# Antibody Fv design against a Chloroflexota retroviral-like aspartic protease family protein

Target sequence: MTIFRFGPASGGEPSPIVSIDLTDEISHSTLSNLTALVDTGADGTLIPLNILQEAGFRPSRQRRRFYTAREDQSPEIVIGYSVLLRIGHFELHDVDIYASRSISEIILGRDVLNRLTFTYDGPQSILEILDAG

Starting Fv, numbered sequentially along each chain: VH: DVQLQESGPSLVKPSQTLSLTCSVTGDSITDDDWSWIRKFPGNRLEYMGYVDFDGKAGYNPSLKSRISITRDTSKNQYYLDLNSVTTEDTATYYCANRKLDYWGQGTLVTVSA VL: DIVLTQSPATLSVTPGNSVSLSCRASQSVKSYLHWYQQKSHESPRLLIKFASSRVSGIPSRFSGSGSGTDFTLSINSVETEDFGMYFCQQSLSNNWTFGGGTKLEIK

Predicted starting complex, target first:
């Protein structure tokens, strides 16, 4: 079992943050101990672009439009990276994580979360991963 | 959809350079990494190498001294050059993306005097 | 280099029966093991990636299992279009390698 305590979020209530490792499925370059926000309201998993570029990760063919809250700005075309995502002792292969210039934190969206069984315990301020797969 | 097509000579003499072209349609070659694979008589497959989206190449160590993989983004093509061929280089040559989920149809190259 | 040994070299089967194809790696490839089918006069086709993930459009009678050094491709109720060559391939090391193949043929 893997338990994560809630952490500070920008200007708000404590939020479900987790620690993840990312490994590029092609080059095997690895980023360890990254902090990610669990966000059931997000369709896709996003990462700040500079983090991946500095680590030498390689883009995939996957593309997605990322819409900011600002009206009539052209959406950002975010590029996918095919990664192994590790959270606790759970490993998820073939995860497409999307690099964005518009965010400052990693967002775990439903593309990852729908592959996990977890509990959100607000009174204890913890998130527990029970199973993957 | 992405399609790949190999082109080049079907017969090459020993000691010459084998040069092949892969034409990619349905995708820009700057959006993926691209590979060459060959299949010898007797059904043995060998991964030869790749050129990545930055134009950098990586090669099978057994071929490193004689192989070059390059690309031309304006033509949406990438290339294999294999120097100093022998009859042991007779094979069907495939282009593919690096993940090997899109393949060309293959081209047989015979090395013979 | 990581050597992949496939067995058997040839497997004769009557359509409708089930088979298992083996791939053994000379050292651990973790889950970086992929399976391909190649029919006569065709290019290889990716069936299974990362040991057990079936590619979209591949029939459910194909499944993969294993991790580390021992991997299995299973075909439940073989159909006539399944005959051909099957290859495993590892992507863990810098030098990607293929197994020697298993020929699936009609009994």
């Amino acid at each position: 079992m893997t338990i994560f305590r809630f952490g500070p979020a920008s200007g708000g209530e404590p939020s479900p943050i987790v620690s993840i490792d990312l490994t590029d499925e092609i080059s095997h370059s690895t980023l360890s101990n990254l902090t990610a926000l669990v966000d059931t309201g997000a369709d896709g998993t996003l990462i700040p672009l500079n983090i991946l570029q500095e680590a030498g990760f390689r883009p995939s063919r996957q593309r997605r439009r990322f819409y900011t809250a600002r009206e009539d700005q052209s959406p950002e075309i975010v590029i996918g990276y095919s990664v192994l995502l590790r959270i606790g002792h759970f490993e998820l292969h073939d995860v497409d994580i999307y690099a964005s210039r518009s965010i400052s934190e990693i967002i775990l969206g439903r593309d990852v979360l729908n592959r996990l069984t977890f509990t959100y315990d607000g009174p204890q301020s913890i998130l527990e991963i029970l199973d993957a797969g | 959809d992405v399609q790949l097509q190999e082109s080049g000579p079907s017969l090459v003499k020993p000691s010459q350079t084998l040069s092949l072209t892969c034409s990619v349609t349905g995708d820009s070659i700057t959006d993926d990494d691209w590979s060459w694979i060959r299949k010898f008589p007797g059904n043995r497959l060998e991964y030869m190498g790749y050129v990545d989206f930055d134009g950098k190449a990586g090669y099978n160590p057994s071929l490193k001294s004689r192989i070059s993989i390059t690309r031309d983004t304006s033509k949406n093509q990438y290339y294999l050059d294999l120097n100093s061929v022998t009859t042991e280089d007779t094979a069907t040559y495939y282009c593919a993306n690096r993940k090997l989920d899109y393949w060309g149809q293959g081209t047989l190259v015979t090395v013979s005097a | 280099d990581i050597v992949l040994t496939q067995s058997p070299a040839t497997l004769s089967v009557t359509p409708g029966n089930s088979v298992s194809l083996s791939c053994r790696a000379s050292q651990s490839v973790k889950s970086y093991l992929h399976w391909y089918q190649q029919k006569s006069h065709e290019s290889p086709r990716l069936l299974i990636k990362f040991a057990s993930s079936r590619v979209s459009g591949i029939p459910s009678r194909f499944s993969g299992s294993g991790s580390g050094t021992d991997f299995t491709l299973s075909i439940n109720s073989v159909e006539t279009e399944d005959f051909g060559m099957y290859f495993c391939q590892q992507s863990l090391s810098n030098n990607w390698t293929f197994g020697g193949g298993t020929k699936l043929e009609i009994k």

The structures and binding effects here are computed, not measured: each call reflects how a modelled interface was judged.

## Design 1: VH D54Q + VL Y32I

VH D54 has no consistent target contact, while VL Y32 hydrogen-bonds to target E25 and rests against E25, H28 and H93. The pair is predicted to be deleterious. The pose shifts, VL I32 touches target T23 instead, and VH D52 loses its salt bridge to target R58. VH Q54 stays unengaged. Losing the tyrosine's ring and hydroxyl is the likelier cause, though it is not isolated here.

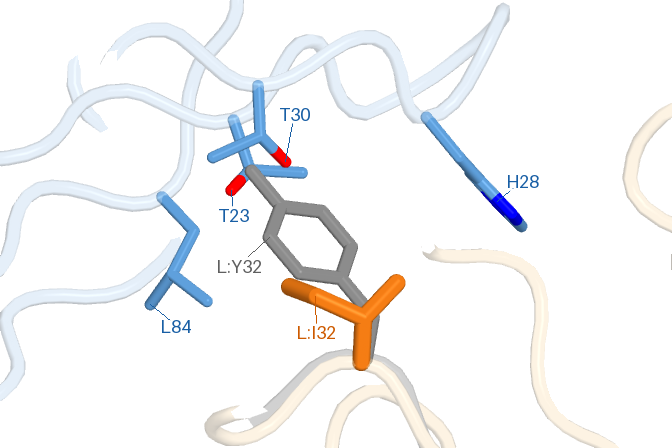
VL Y32I near target T23, H28, T30 and L84, with the baseline binder overlaid on the variant's pose (old side chain gray, new orange, target residues blue). The close-ups each come from a single predicted structure, whose polar contacts are dashed; some don't hold up in repeat predictions, and the text doesn't count them.

## Design 2: VH D52L

VH D52 forms a salt bridge with target R58. The substitution comes out behind in the prediction. Leucine only grazes R58, so the likely cost is a charge pair removed with nothing to replace it.

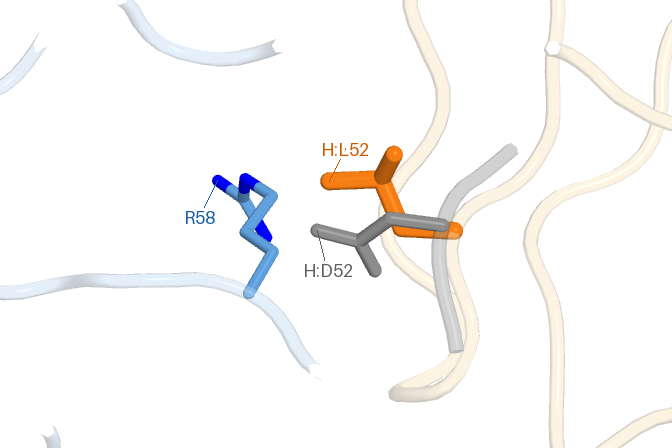
VH D52L beside target R58.

## Design 3: VH D31N

VH D31 forms a salt bridge with target R63. Predicted binding is improved, and D31N joins the baseline. The asparagine hydrogen-bonds to R63, and VH D27 now also lies against target R61. Removing a charge may ease repulsion in this aspartate-rich loop, but the contacts alone do not settle the reason.

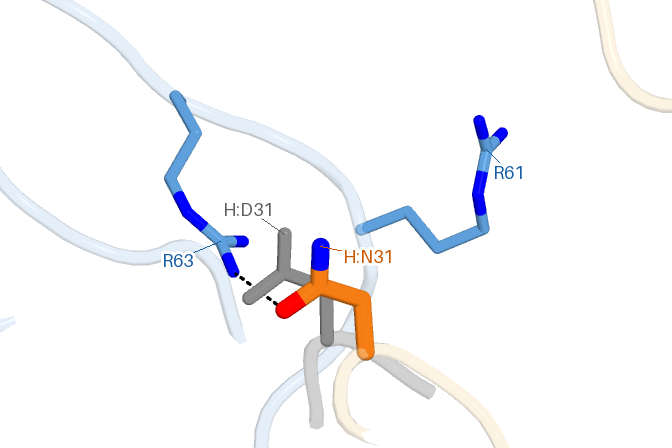
VH D31N with target R61 and R63.

## Design 4: VH N31V + D32R + F53S + VL S91V

In VH, N31 hydrogen-bonds to target R63, D32 touches target R61, and F53 covers target R58 and P59. VL S91 makes a backbone hydrogen bond with target H28. The set is predicted to be very harmful, and no reliable binding mode emerges. An arginine facing R61 could be repelled, but the substitutions cannot be separated.

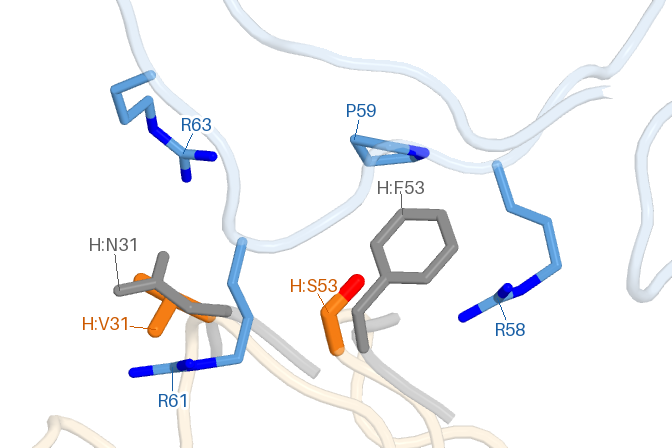
VH N31V and F53S overlaid on the baseline pose, with target R58, P59, R61 and R63.

## Design 5: VH D27R + VL F50W

VH D27 pairs with target R61, and VL F50 sits against target E25, H93 and D94. This design falls far behind in the prediction, with an uncertain placement. Charge reversal opposite R61 and an oversized ring at VL 50 are both plausible causes.

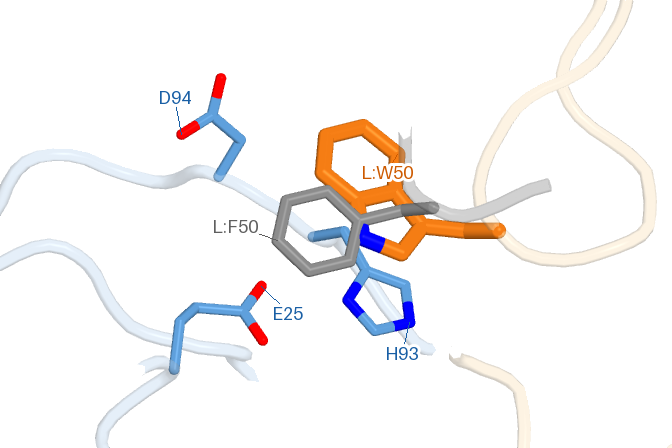
VL F50W with target E25, H93 and D94.

## Design 6: VH D27Q + D33R + VL S31Y + L92K

In the baseline, VH D27 and D33 form salt bridges with target R61 and R58, respectively. VL S31 touches target H93, and VL L92 makes a backbone hydrogen bond with target H28. Predicted binding is sharply reduced. The Fv has no dependable position, perhaps because it loses acidic partners for the target's arginines while gaining positive charge.

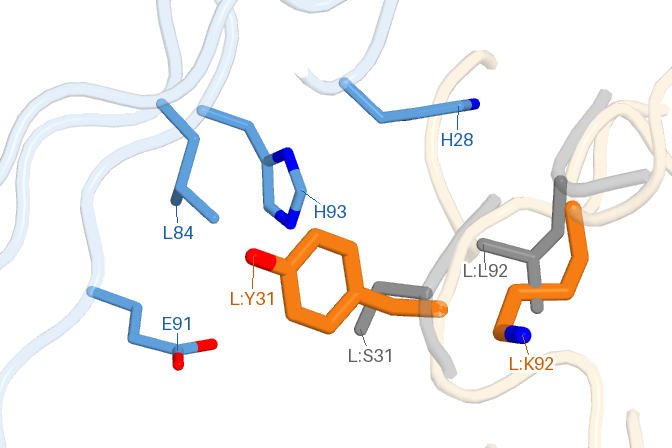
VL S31Y and L92K overlaid on the baseline pose, with target H28, L84, E91 and H93.

## Design 7: VL Y32H

VL Y32 contacts target E25, H28 and H93, hydrogen-bonding to E25. Histidine is predicted to be strongly deleterious. The pose shifts, and VL H32 touches target T23 and hydrogen-bonds to target T30. The VH N31 and K99 hydrogen bonds to target R63 and S82 also disappear. A smaller polar ring apparently cannot reproduce the tyrosine's reach, which seems to help position both chains.

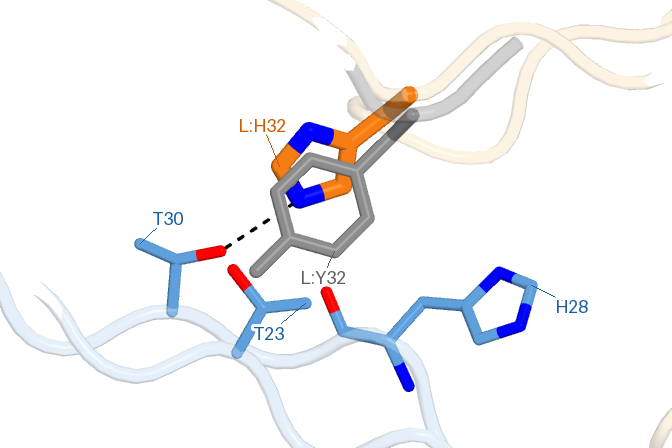
VL Y32H near target T23, H28 and T30, with the baseline binder overlaid on the variant's pose.

## Design 8: VL S31R

VL S31 touches target H93. The substitution is predicted to be neutral, so the baseline keeps serine. Arginine makes the same contact, suggesting that there is room for a long side chain but no partner for its charge.

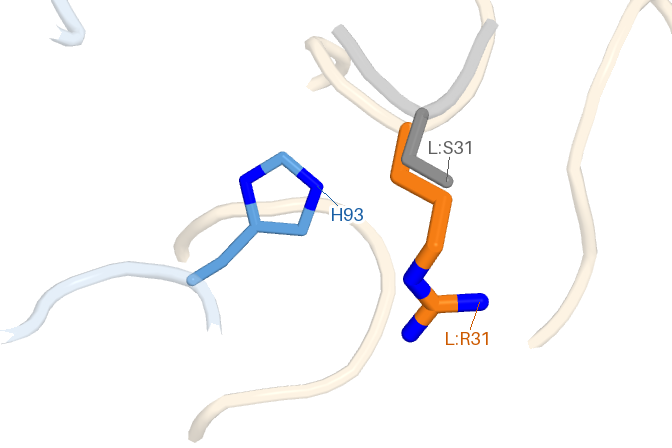
VL S31R beside target H93.

## Design 9: VH D33H + R98P

VH D33 pairs with target R58. VH R98 rests against target I26, close to the like charge of R58. The pair comes out far behind in the prediction. The Fv docks differently, and neither new residue holds a target contact. Any relief of repulsion is probably outweighed by the lost contacts or by proline distorting CDR-H3.

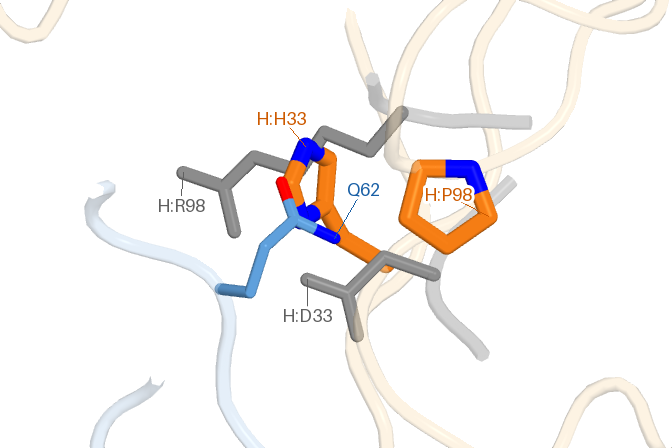
VH D33H and R98P with target Q62, the baseline binder overlaid on the variant's pose.

## Design 10: VH D27W

VH D27 lies against target R61 and forms a salt bridge with it. Tryptophan is predicted to be very harmful. It still touches R61, but the salt bridge is gone, as is the contact between VH D32 and R61. This single substitution suggests that bulk cannot stand in for negative charge here.

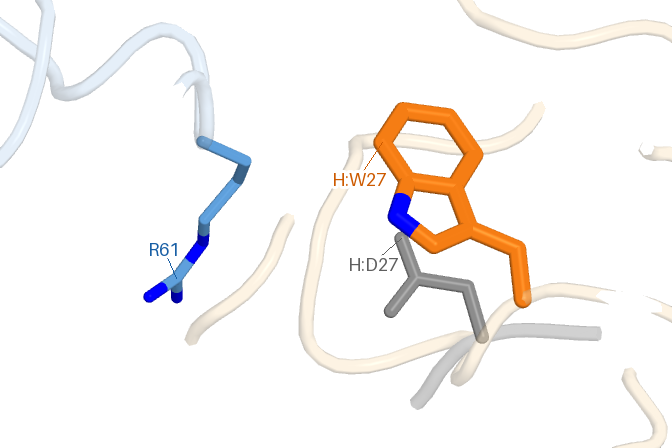
VH D27W beside target R61.

## Design 11: VL Y32P + F50Y

The rings of VL Y32 and F50 both contact target E25 and H93, with Y32 also reaching H28 and F50 reaching D94. Predicted binding is greatly reduced, leaving no trustworthy pose. Proline removes the ring and hydroxyl that seem important in design 7, so the milder F50Y cannot be judged separately.

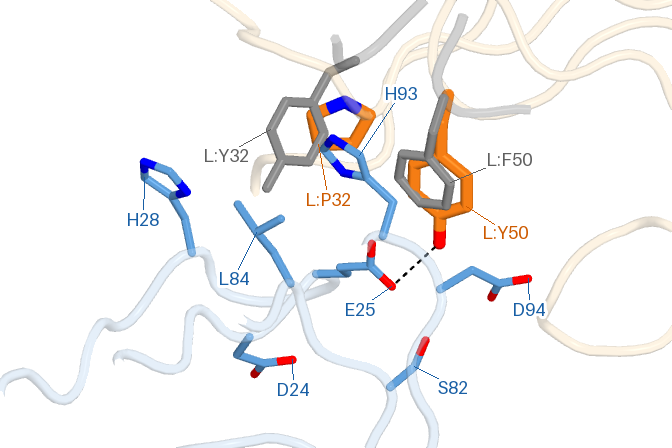
VL Y32P and F50Y with target D24, E25, H28, S82, L84, H93 and D94.

## Design 12: VH R98Y + VL S31Q + Y32N + L92H

VH R98 touches target I26, VL S31 touches target H93, and VL Y32 spans target E25, H28 and H93. The VL L92 backbone bonds to target H28. The combination is predicted to be strongly deleterious, and its docking is unresolved. Losing the tyrosine might suffice, although the other substitutions may contribute.

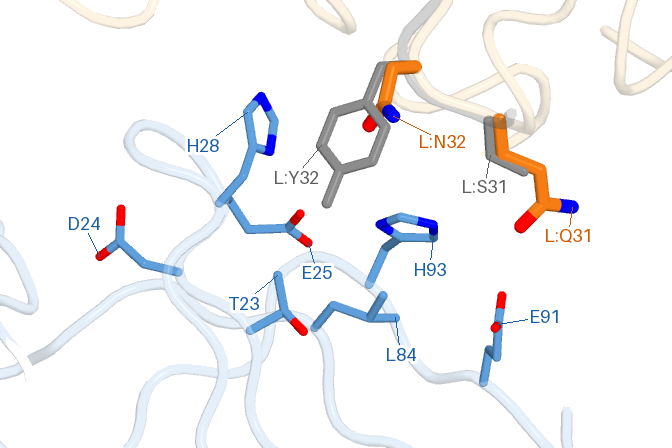
VL Y32N and S31Q overlaid on the baseline pose, with target residues including E25, H28 and H93.

## Design 13: VH D27P + VL F50L

VH D27 pairs with target R61, while VL F50 covers target E25, H93 and D94. The prediction puts this design far behind, without a credible binding mode. Proline removes the charge implicated by design 10, and leucine lacks a flat aromatic face. Either could be responsible.

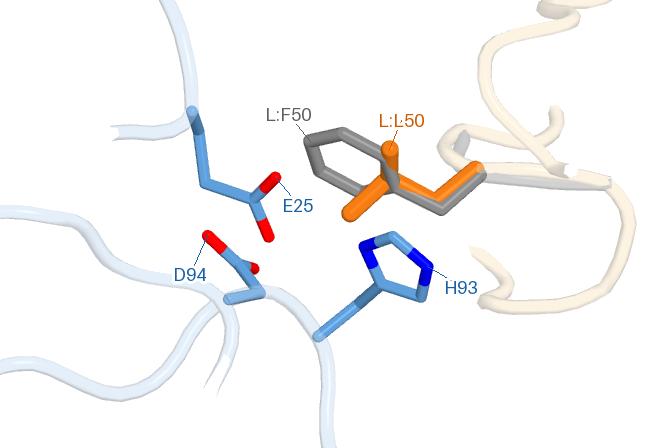
VL F50L overlaid on the baseline pose, with target E25, H93 and D94.

## Design 14: VL F50I + S91T

VL F50 contacts target E25, H93 and D94, and VL S91 makes a backbone hydrogen bond with target H28. The pair is predicted to be very harmful, and the Fv cannot be placed reliably. Both new side chains are beta-branched, so isoleucine may fill the ring's space poorly, or threonine may crowd its loop.

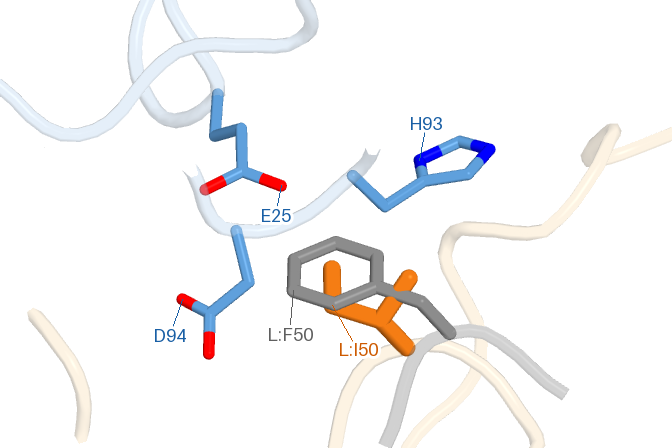
VL F50I with target E25, H93 and D94.

## Design 15: VL S31R + S53R

VL S31 touches target H93, and VL S53 has no lasting target contact. The pair is predicted to be beneficial, and both substitutions enter the baseline. VL R31 keeps the H93 contact, while VL R53 reaches target D94 and forms a salt bridge, despite the nearby positive charge of target R115. Since S31R alone is neutral in design 8, the gain probably comes from S53R.

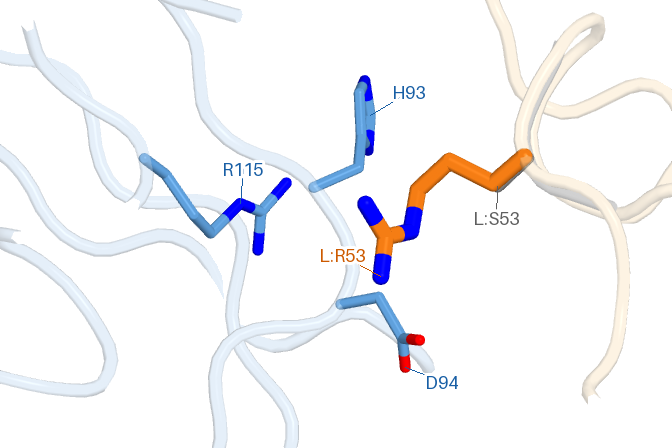
VL S53R with target H93, D94 and R115.

## Design 16: VH D52T + F53D + G58N + K99R

VH D52 pairs with target R58, and VH F53 covers target R58 and P59. VH G58 has no consistent target contact, while VH K99 touches target I26 and hydrogen-bonds to target S82. The set comes out ahead in the prediction and becomes the baseline.

VH T52 only brushes target R58, but VH D53 takes over the salt bridge, a replacement that design 2 lacks. VH R99 keeps the I26 contact, adds target S60, and hydrogen-bonds to the target R58 backbone instead of S82. VH N58 stays unengaged. The relocated acid and the arginine's broader contact may both help, but neither is tested alone.

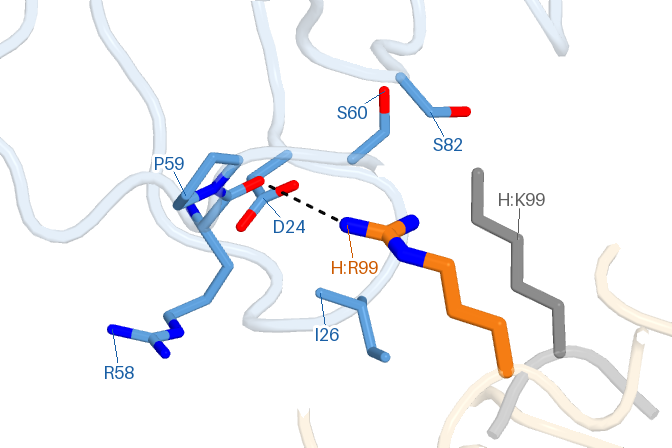
VH K99R with target D24, I26, R58, P59, S60 and S82.

## Design 17: VH T52Y + VL Y32N

VH T52 lightly touches target R58, and VL Y32 contacts target E25, H28 and H93. Predicted binding is heavily reduced, with no convincing pose. This fits the other replacements of VL Y32, though a bulky tyrosine at VH 52 could also interfere.

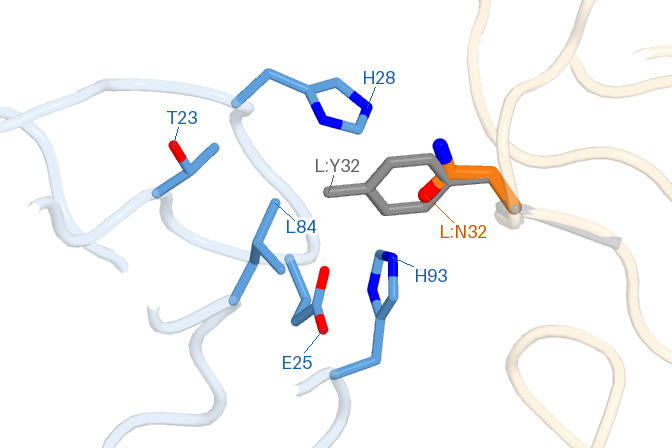
VL Y32N overlaid on the baseline pose, with target T23, E25, H28, L84 and H93.

## What this target wants from a binder

The best design overall is design 16, carrying VH D31N + D52T + F53D + G58N + K99R and VL S31R + S53R. It comes out far ahead of the start in the prediction, with a confidently modelled interface.

Final sequence: VH: DVQLQESGPSLVKPSQTLSLTCSVTGDSITNDDWSWIRKFPGNRLEYMGYVTDDGKANYNPSLKSRISITRDTSKNQYYLDLNSVTTEDTATYYCANRRLDYWGQGTLVTVSA VL: DIVLTQSPATLSVTPGNSVSLSCRASQSVKRYLHWYQQKSHESPRLLIKFASRRVSGIPSRFSGSGSGTDFTLSINSVETEDFGMYFCQQSLSNNWTFGGGTKLEIK

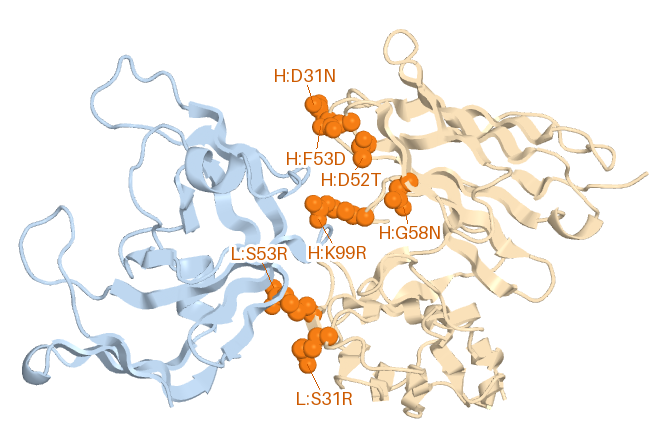
The final complex, with the target pale blue, the binder pale orange and side chains that differ from the start as orange spheres.

The predictions favor acidic VH residues facing the target's arginine-rich loop: D27 and D32 for R61, and D33 and D53 for R58. Not every acid is needed, since asparagine is preferred at VH 31. VH R98, VH R99 and VL W96 supply long or broad side chains against target I26.

In VL, the predictions favor aromatic Y32 and F50 over target E25 and H93, and basic K49 and R53 opposite target D94. Positions 91 and 92 make backbone hydrogen bonds with target H28, while position 31 accepts serine or arginine.

The clearest things to avoid are replacing VL Y32, removing the charge at VH 27, and dropping an acidic partner of target R58 without supplying another. Every design that changes VL F50 also fares much worse in the prediction, although always alongside another substitution.